Residue Swaps at a Nanobody Interface with a PqqD Family Protein

The most distinctive residue of this site is a phenylalanine in the second CDR loop (CDR2) of a nanobody. Its ring lies between a strand and a helix of the target, a PqqD family protein from Alphaproteobacteria. Every structure and every outcome described here comes from computation; none has been measured at the bench.

Target sequence: MVTIDTVLVRTDHCLVSEIDNELVMMDVQSGHYFTLDAIGNNIWNRLEQPVRVGDLCVILEQAYAAPLDVITADVLRLLDSMAGEGLVKVAA
Starting nanobody sequence: QVQLQESGGGLVQPGGSLRLSCAASGDVSSIHKVGWYRQSPGKQRELVATITSNNFKTHVYSVKGRFTISRENAKNAWYLQMNSLKPEDTGVYYCHAETFSGEESWGQGTQVTVSS

The predicted pose of the binder on its target:
Amino acid sequence: MVTIDTVLVRTDHCLVSEIDNELVMMDVQSGHYFTLDAIGNNIWNRLEQPVRVGDLCVILEQAYAAPLDVITADVLRLLDSMAGEGLVKVAA
Amino acid sequence: QVQLQESGGGLVQPGGSLRLSCAASGDVSSIHKVGWYRQSPGKQRELVATITSNNFKTHVYSVKGRFTISRENAKNAWYLQMNSLKPEDTGVYYCHAETFSGEESWGQGTQVTVSS
Repeated sequence: MVTIDTVLVRTDHCLVSEIDNELVMMDVQSGHYFTLDAIGNNIWNRLEQPVRVGDLCVILEQAYAAPLDVITADVLRLLDSMAGEGLVKVAA
Repeated sequence: QVQLQESGGGLVQPGGSLRLSCAASGDVSSIHKVGWYRQSPGKQRELVATITSNNFKTHVYSVKGRFTISRENAKNAWYLQMNSLKPEDTGVYYCHAETFSGEESWGQGTQVTVSS
């Protein structure tokens, strides 16, 4: 379960291509394909280095001018889904 | 409670296309993730593709480049566009919904048959 105190980083075993600010990704280990929209792409880029989820949400609040609680709920749901597919991991 | 109804299945030649539709009714605002699953005779139901409320999409390897999951929020509907169909794609295709609280609903299924 991802929480606002979790520190996450993106995995390095995906082939990634960007089209119109969206991502198409293939996990070379599973062979599954994933897509992320523009907001998901932004989050993916910010996970290049370890980041605390709560800090990520504050950054996104400023970028998208949406209420922090709405941003936080959406980010936690997306990161839980990505973690379930092995696309992000807890940083040591 | 969410109810799901699939449509769009049928008989098609190899290389052909079909678009499956899944219409949701009931507590549709509670839906977080929708998926398409398929079941061939004598085999277990297997995942084909999912889409979340955050537009995070997953497709399994066997359908890459051929199938695309999508949604139309205005109609509370989800679609599976199936191109370049092969005989091994034959089966009953089920729509599946998972709510934010983790409750699950299944449709009754629609038959897809790919045969020359």

The phenylalanine is the binder's F56, and it touches the target's F34, L36, L78, S81, M82, E85 and L87. Around it, the backbones of the binder's K57 and H59 hydrogen-bond with the backbones of the target's T35 and Y33, as neighbouring strands do. At one end of the loop, N54 and N55 meet the target's D74, L78 and D37. At the other, T58 rests on the target's H32 and F34. From CDR3, F100 lies against the target's R77. Each round below swaps one or more binder residues in the working design, and a variant replaces that design only if it is predicted to bind better.

1. The first round makes three swaps, F56→H, K57→Y and F100→Y. In the starting design, F56 fills the site described above, K57 contributes its backbone bond to T35, and F100 packs against R77. Scored the triple variant; predicted verdict, strongly detrimental. The model settles on no trustworthy placement, so no new contacts can be read. Histidine is smaller and more polar than phenylalanine, which may suit this largely nonpolar site poorly, but the three swaps cannot be separated. The starting design stays.

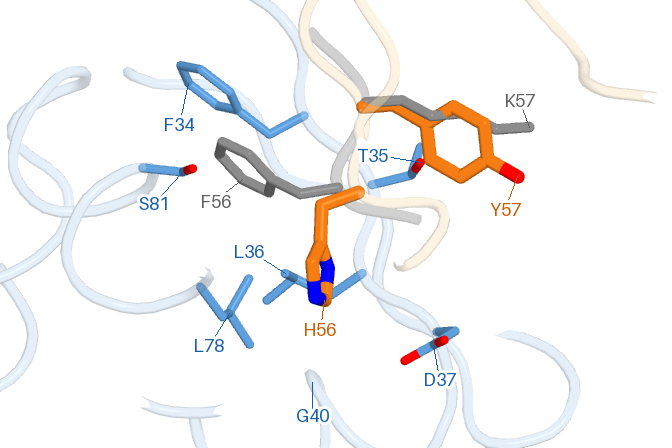
Close-up of F56→H and K57→Y laid onto the earlier design's pose, with old side chains in gray, new ones in orange and target residues, including F34, L36, L78 and S81, in blue. Each close-up shows one of several predicted models, with close polar atoms joined by dashes; the text counts only contacts that most of the models share.

2. The second round makes one swap, F56→I, at the same CDR2 position and against the same seven target residues. If we introduce it, what we should see, by prediction, is much looser binding. Again the modelled complex has no reliable placement. Isoleucine is nonpolar too, so greasiness alone seems not to be enough; the likely shortfall is the size and flat shape of the aromatic ring. The swap is dropped.

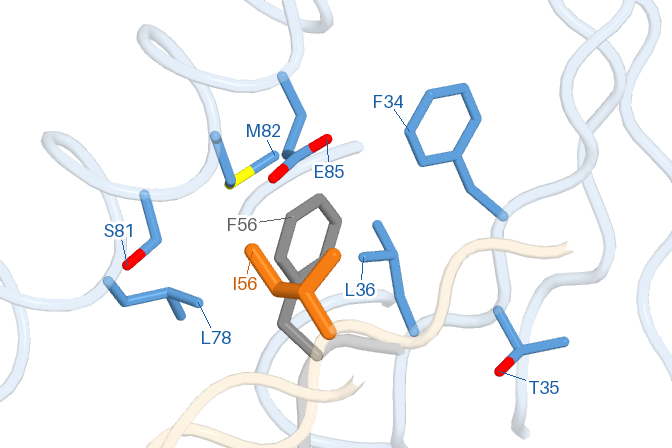
Close-up of F56→I, with the target's F34, L36, L78, M82 and E85 among the residues drawn.

3. Round three turns to T52→H, also in CDR2. T52 makes only a glancing contact with the target's S81. Judged against the working design, T52→H is predicted to confer greatly diminished binding to the target. No dependable pose emerges, and so slight an original contact does not explain so large a drop. Histidine is bulkier than threonine and may crowd the loop, though that is a guess. The working design is unchanged.

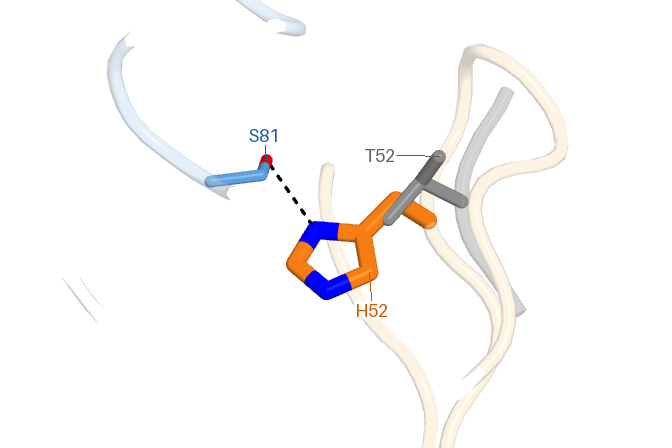
Close-up of T52→H beside the target's S81.

4. The swap in round four is H59→F. H59 sits late in CDR2, where its backbone hydrogen-bonds with Y33 of the target and its side chain packs on the same residue. Scored the variant; predicted verdict, beneficial. The listed contacts are the same as before, so they do not account for the gain. One plausible reason is that phenylalanine sheds the polarity of histidine's ring. F59 is carried forward.

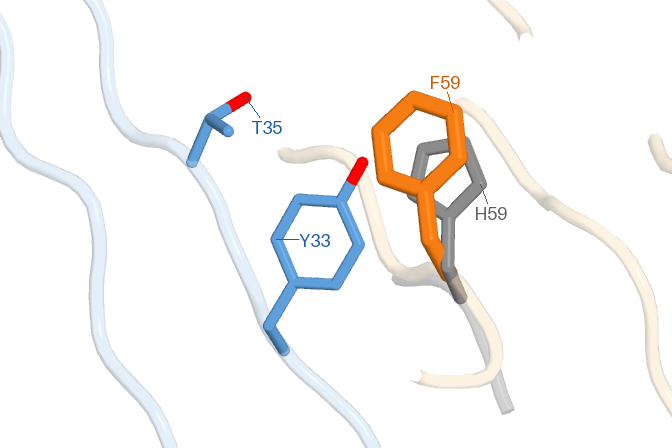
Close-up of H59→F, with the target's Y33 and T35.

5. Round five combines S53→V, F56→M and F59→L, all in CDR2. S53 barely meets the target's R77, F56 holds its seven contacts, and F59 both bonds through its backbone to Y33 and packs on it. If we introduce all three, the expected result is looser binding. M56 keeps every contact of F56 except L87, L59 keeps the backbone bond but not the packing, and V53 touches nothing steadily. The binder's Y61 moves from M26 to Y33. Methionine may be a poor stand-in for an aromatic ring, but the blame cannot be divided. The variant is set aside.

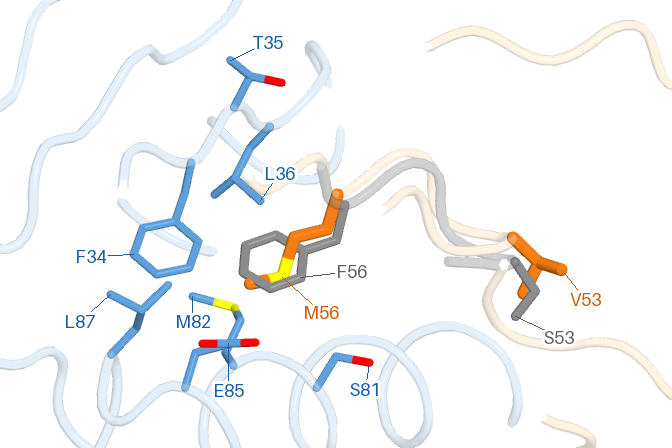
Close-up of F56→M and S53→V, with the target's F34, L36, M82, E85 and L87 among the residues drawn.

6. In round six the swap is N54→D. N54 lies near the start of the CDR2 contact surface, where its side chain hydrogen-bonds to the backbone of the target's D74 and L78 and also packs on L78. Judged against the working design, N54→D is predicted to confer diminished binding to the target. D54 still packs on L78, but the hydrogen bonds are gone and its negative charge now sits close to that of D74. Repulsion between like charges is the likely cost. N54 is retained.

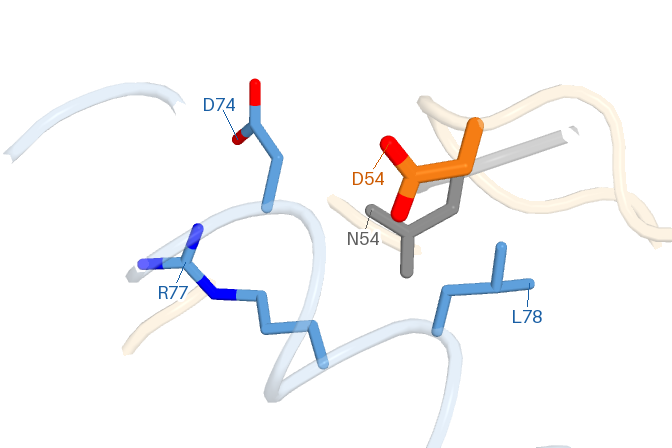
Close-up of N54→D, with the target's D74, R77 and L78.

7. Round seven swaps T58→K at the far end of CDR2, where T58 packs on the target's H32 and F34. Scored the variant; predicted verdict, beneficial. K58 keeps both of those contacts, reaches E85 as well and forms a salt bridge with it. The pairing of opposite charges probably accounts for the improvement. K58 joins F59 in the working design.

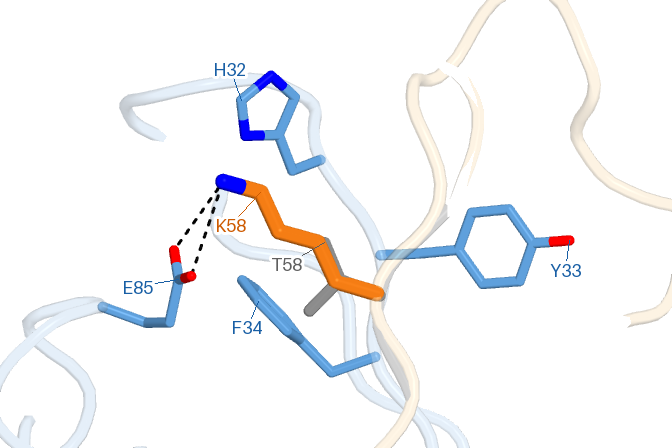
Close-up of T58→K, with the target's H32, Y33, F34 and E85.

8. Round eight moves to CDR1 with the swap H32→T. The binder's H32 hydrogen-bonds to S81 on the target's helix. If we introduce the swap, the model expects steady binding. T32 makes no lasting contact with the target, so the bond to S81 is lost. Elsewhere, the binder's N55 gains a hydrogen bond to D37 and packs on it, which may offset the loss. With no predicted gain, the swap is not kept.

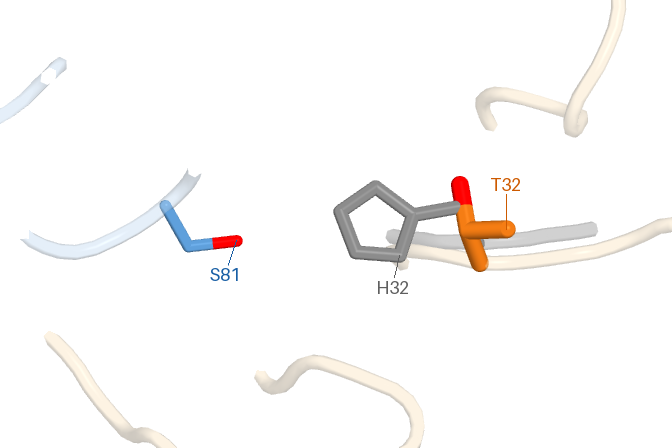
Close-up of H32→T in the binder, near the target's S81.

9. Round nine joins N54→F, K58→G and F100→Y. N54 bonds to the backbone of D74 and L78 and packs on R77 and L78; K58 has its salt bridge with E85 and its contacts with the target's H32 and F34; F100 packs on R77. Judged against the working design, the trio is predicted to confer greatly diminished binding to the target. F54 gains broad contact with I39, I43, D74, V75 and L78, and a backbone bond with D37. G58 only grazes Y33 and F34, while Y100 still packs on R77. Losing the charge pair with E85 may outweigh the added nonpolar contact, though the swaps came together. The working design stands.

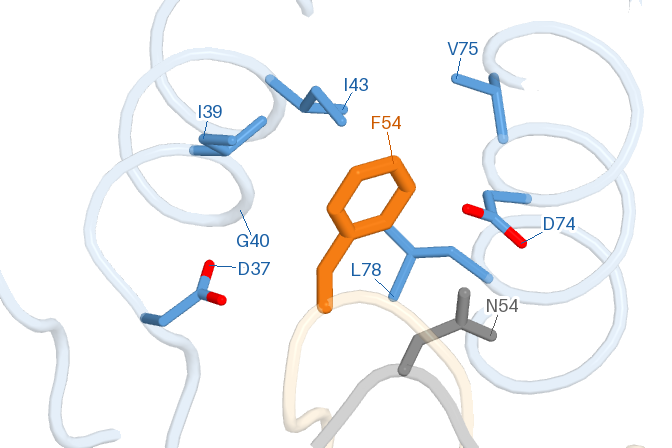
Close-up of N54→F, with the target's D37, I39, I43, V75 and L78 among the residues drawn.

10. The swaps of round ten are N54→D, N55→S and F100→Y. N54 and F100 have the contacts just described, and N55 lightly touches the target's T35 and D37. Scored the variant; predicted verdict, detrimental. D54 packs on L78 but again brings its negative charge near D74, S55 packs on D37, and Y100 holds its place on R77. Charge repulsion at position 54 is the likeliest reason, as in round six, although this combination does not isolate it. Nothing is carried forward.

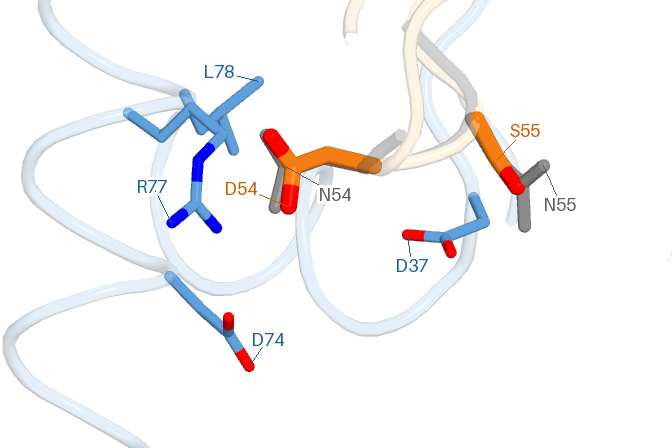
Close-up of N54→D and N55→S, with the target's D37, D74, R77 and L78.

11. Round eleven tests F59→M alone. F59 bonds through its backbone to the target's Y33 and packs on that residue. If we introduce methionine, the prediction is steady binding. M59 keeps the backbone bond and loses the packing; N54 also loses its bond to the backbone of L78, and Y61 its contact with M26. Methionine is nonpolar like phenylalanine, which may be why the position tolerates it. F59 remains.

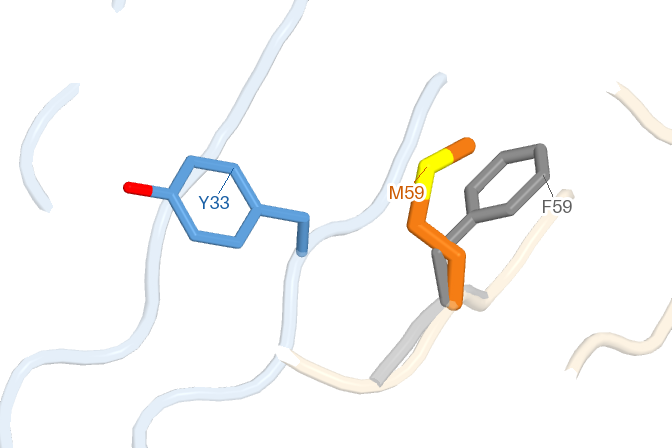
Close-up of F59→M beside the target's Y33.

12. Round twelve brings together H32→F in CDR1, N54→Q in CDR2 and F100→Y in CDR3. The binder's H32 bonds to S81, N54 bonds to the backbone of D74 and L78 while packing on R77 and L78, and F100 packs on R77. Judged against the working design, the trio is predicted to confer improved binding to the target. F32 merely brushes S81. Q54 gives up the hydrogen bonds but packs on D74, R77 and L78, Y100 keeps to R77, and N55 now bonds to D37 and packs on it. Glutamine's longer, uncharged side chain may help it cover this patch, but no single swap can claim the gain. All three are adopted.

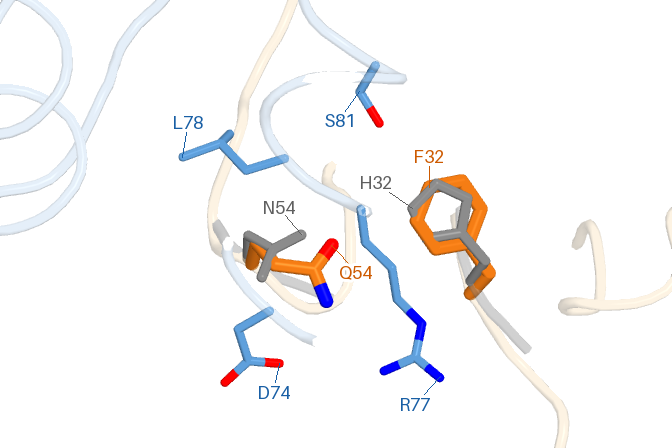
Close-up of N54→Q and H32→F in the binder, with the target's D74, R77, L78 and S81.

13. Round thirteen applies K58→T, F59→H and E103→A. K58 bridges to E85 and packs on the target's H32 and F34, F59 pairs with Y33, and E103, in CDR3, has no steady contact. Scored the variant; predicted verdict, detrimental. T58 packs only on F34, H59 keeps both of its contacts with Y33, and A103 touches nothing. The missing salt bridge is a likely cause, though the reversal at 59 may contribute. The working design is kept.

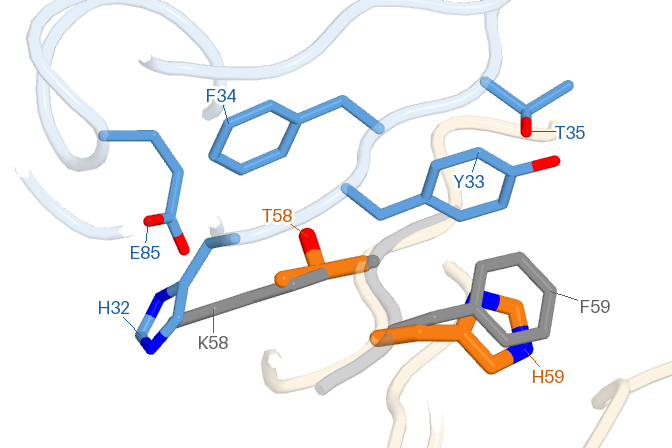
Close-up of K58→T and F59→H, with the target's H32, Y33, F34 and E85 among the residues drawn.

14. Round fourteen swaps F59→Y, again at the residue that bonds through its backbone to the target's Y33 and packs on it. If we introduce tyrosine, binding is predicted to hold steady. Y59 retains the backbone bond but not the packing, while the binder's K64 gains a hydrogen bond to Y33. That new bond may make up for the lost contact. F59 stays in place.

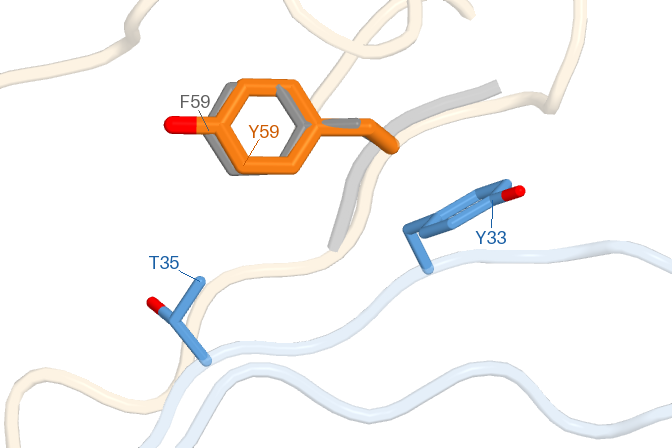
Close-up of F59→Y, with the target's Y33 and T35.

15. In round fifteen the swap is F32→R, in CDR1, where F32 only brushes the target's S81. Judged against the working design, F32→R is predicted to confer no change in binding to the target. R32 does hydrogen-bond to S81, while Q54 loses its packing on R77. The bond to S81 therefore seems to be worth little, in keeping with round eight. F32 is retained.

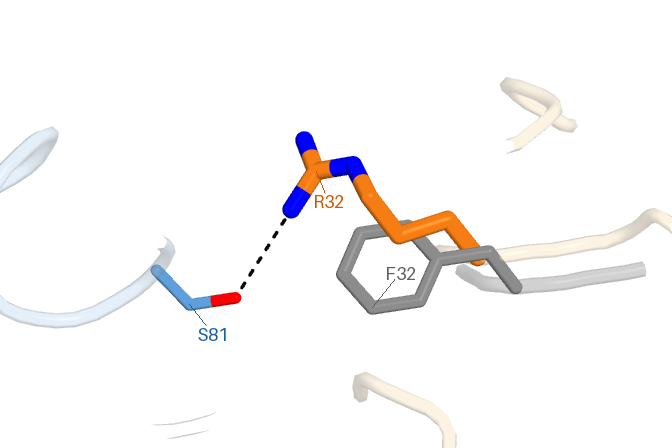
Close-up of F32→R in the binder, beside the target's S81.

16. Round sixteen combines Q54→N, K58→T and Y100→L. Q54 packs on D74, R77 and L78, K58 holds its salt bridge with E85 and its contacts with the target's H32 and F34, and Y100 packs on R77. Scored the variant; predicted verdict, strongly detrimental. N54 reaches only L78 and T58 only F34, while L100 still packs on R77. Loss of the charge pair with E85 probably matters, but the shares of the three swaps are unknown. The variant is discarded.

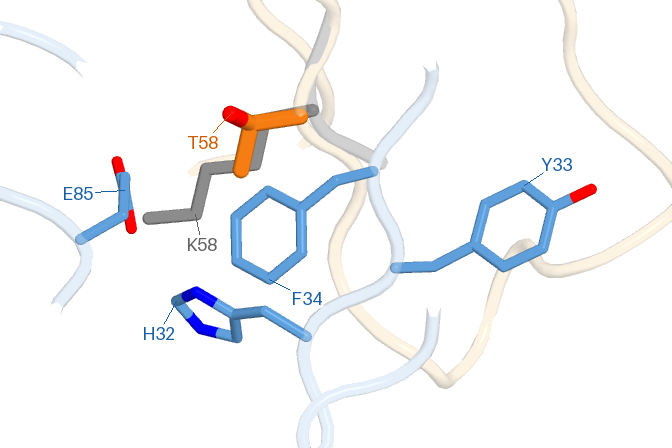
Close-up of K58→T, with the target's H32, Y33, F34 and E85.

17. The seventeenth round makes the swaps N55→R, F59→P and Y100→F. N55 bonds to the target's D37 and packs on it, F59 pairs with Y33, and Y100 packs on R77. If we introduce all three, the prediction is much looser binding. The model offers no dependable pose. Proline stiffens the backbone and may disturb the pairing with Y33, though this combination cannot prove it. The working design is unaltered.

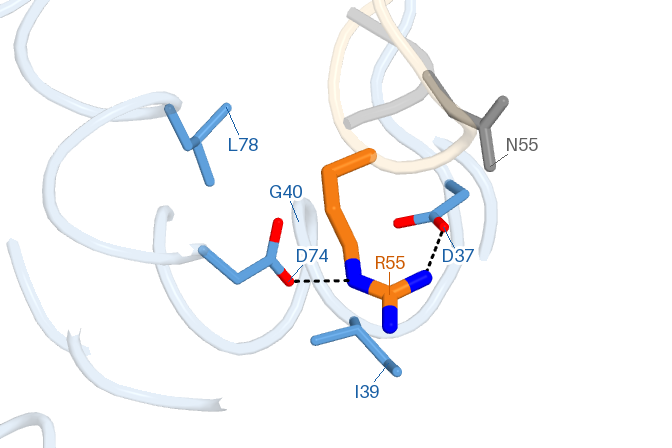
Close-up of N55→R, with the target's D37, I39, D74 and L78 among the residues drawn.

18. Round eighteen swaps Y100→Q in CDR3, where Y100 packs on the target's R77. Judged against the working design, Y100→Q is predicted to confer no change in binding to the target. Q100 scarcely meets R77, so an aromatic ring here seems to add little. Y100 is kept.

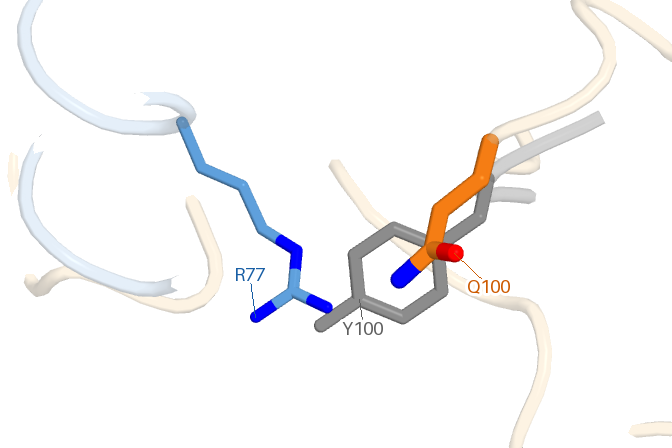
Close-up of Y100→Q beside the target's R77.

The best design overall is therefore the one adopted in round twelve, with F32, Q54, K58, F59 and Y100 in place of the starting residues. It is predicted to bind far better than the starting design, and its modelled interface is a confident one.

Final nanobody sequence: QVQLQESGGGLVQPGGSLRLSCAASGDVSSIFKVGWYRQSPGKQRELVATITSQNFKKFVYSVKGRFTISRENAKNAWYLQMNSLKPEDTGVYYCHAETYSGEESWGQGTQVTVSS

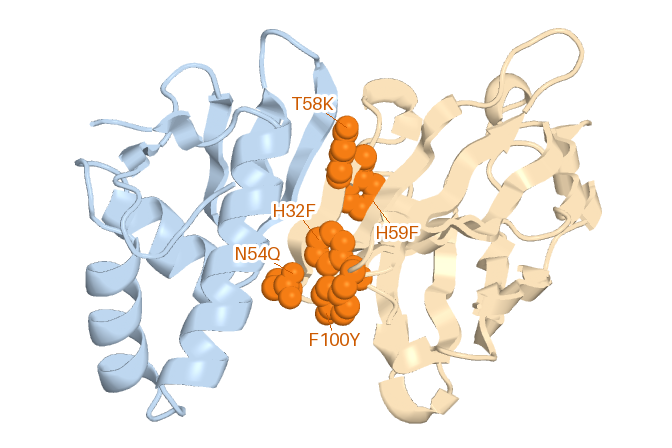
The whole final complex, with the target in pale blue, the binder in pale orange and the side chains that differ from the start as orange spheres.

Taken together, the predictions favor a binder that meets this target mainly through CDR2. Position 56 wants a phenylalanine between the strand and the helix. Isoleucine alone is predicted to be very costly, and histidine and methionine appear only in combinations that fare worse. Position 58 wants a lysine to pair with E85: the swap helps by itself, and the combinations that remove it all lose ground.

Position 59 favors phenylalanine over histidine, yet methionine and tyrosine do equally well, so the need is loose. Leucine and proline there remain doubtful, having been tried only in company. The backbone pairing of 57 and 59 with T35 and Y33 runs through the final interface and seems worth preserving.

Position 54 favors an uncharged polar side chain. Aspartate beside D74 is best avoided, while the case for glutamine over asparagine, and against phenylalanine, rests on combined swaps. Position 52 should not take histidine, for reasons the contacts leave unclear.

Positions 32 and 100 look forgiving, since single swaps there leave the prediction unchanged. N55 contacts D37 in the final design, but its replacements were never tested alone, so its importance remains open.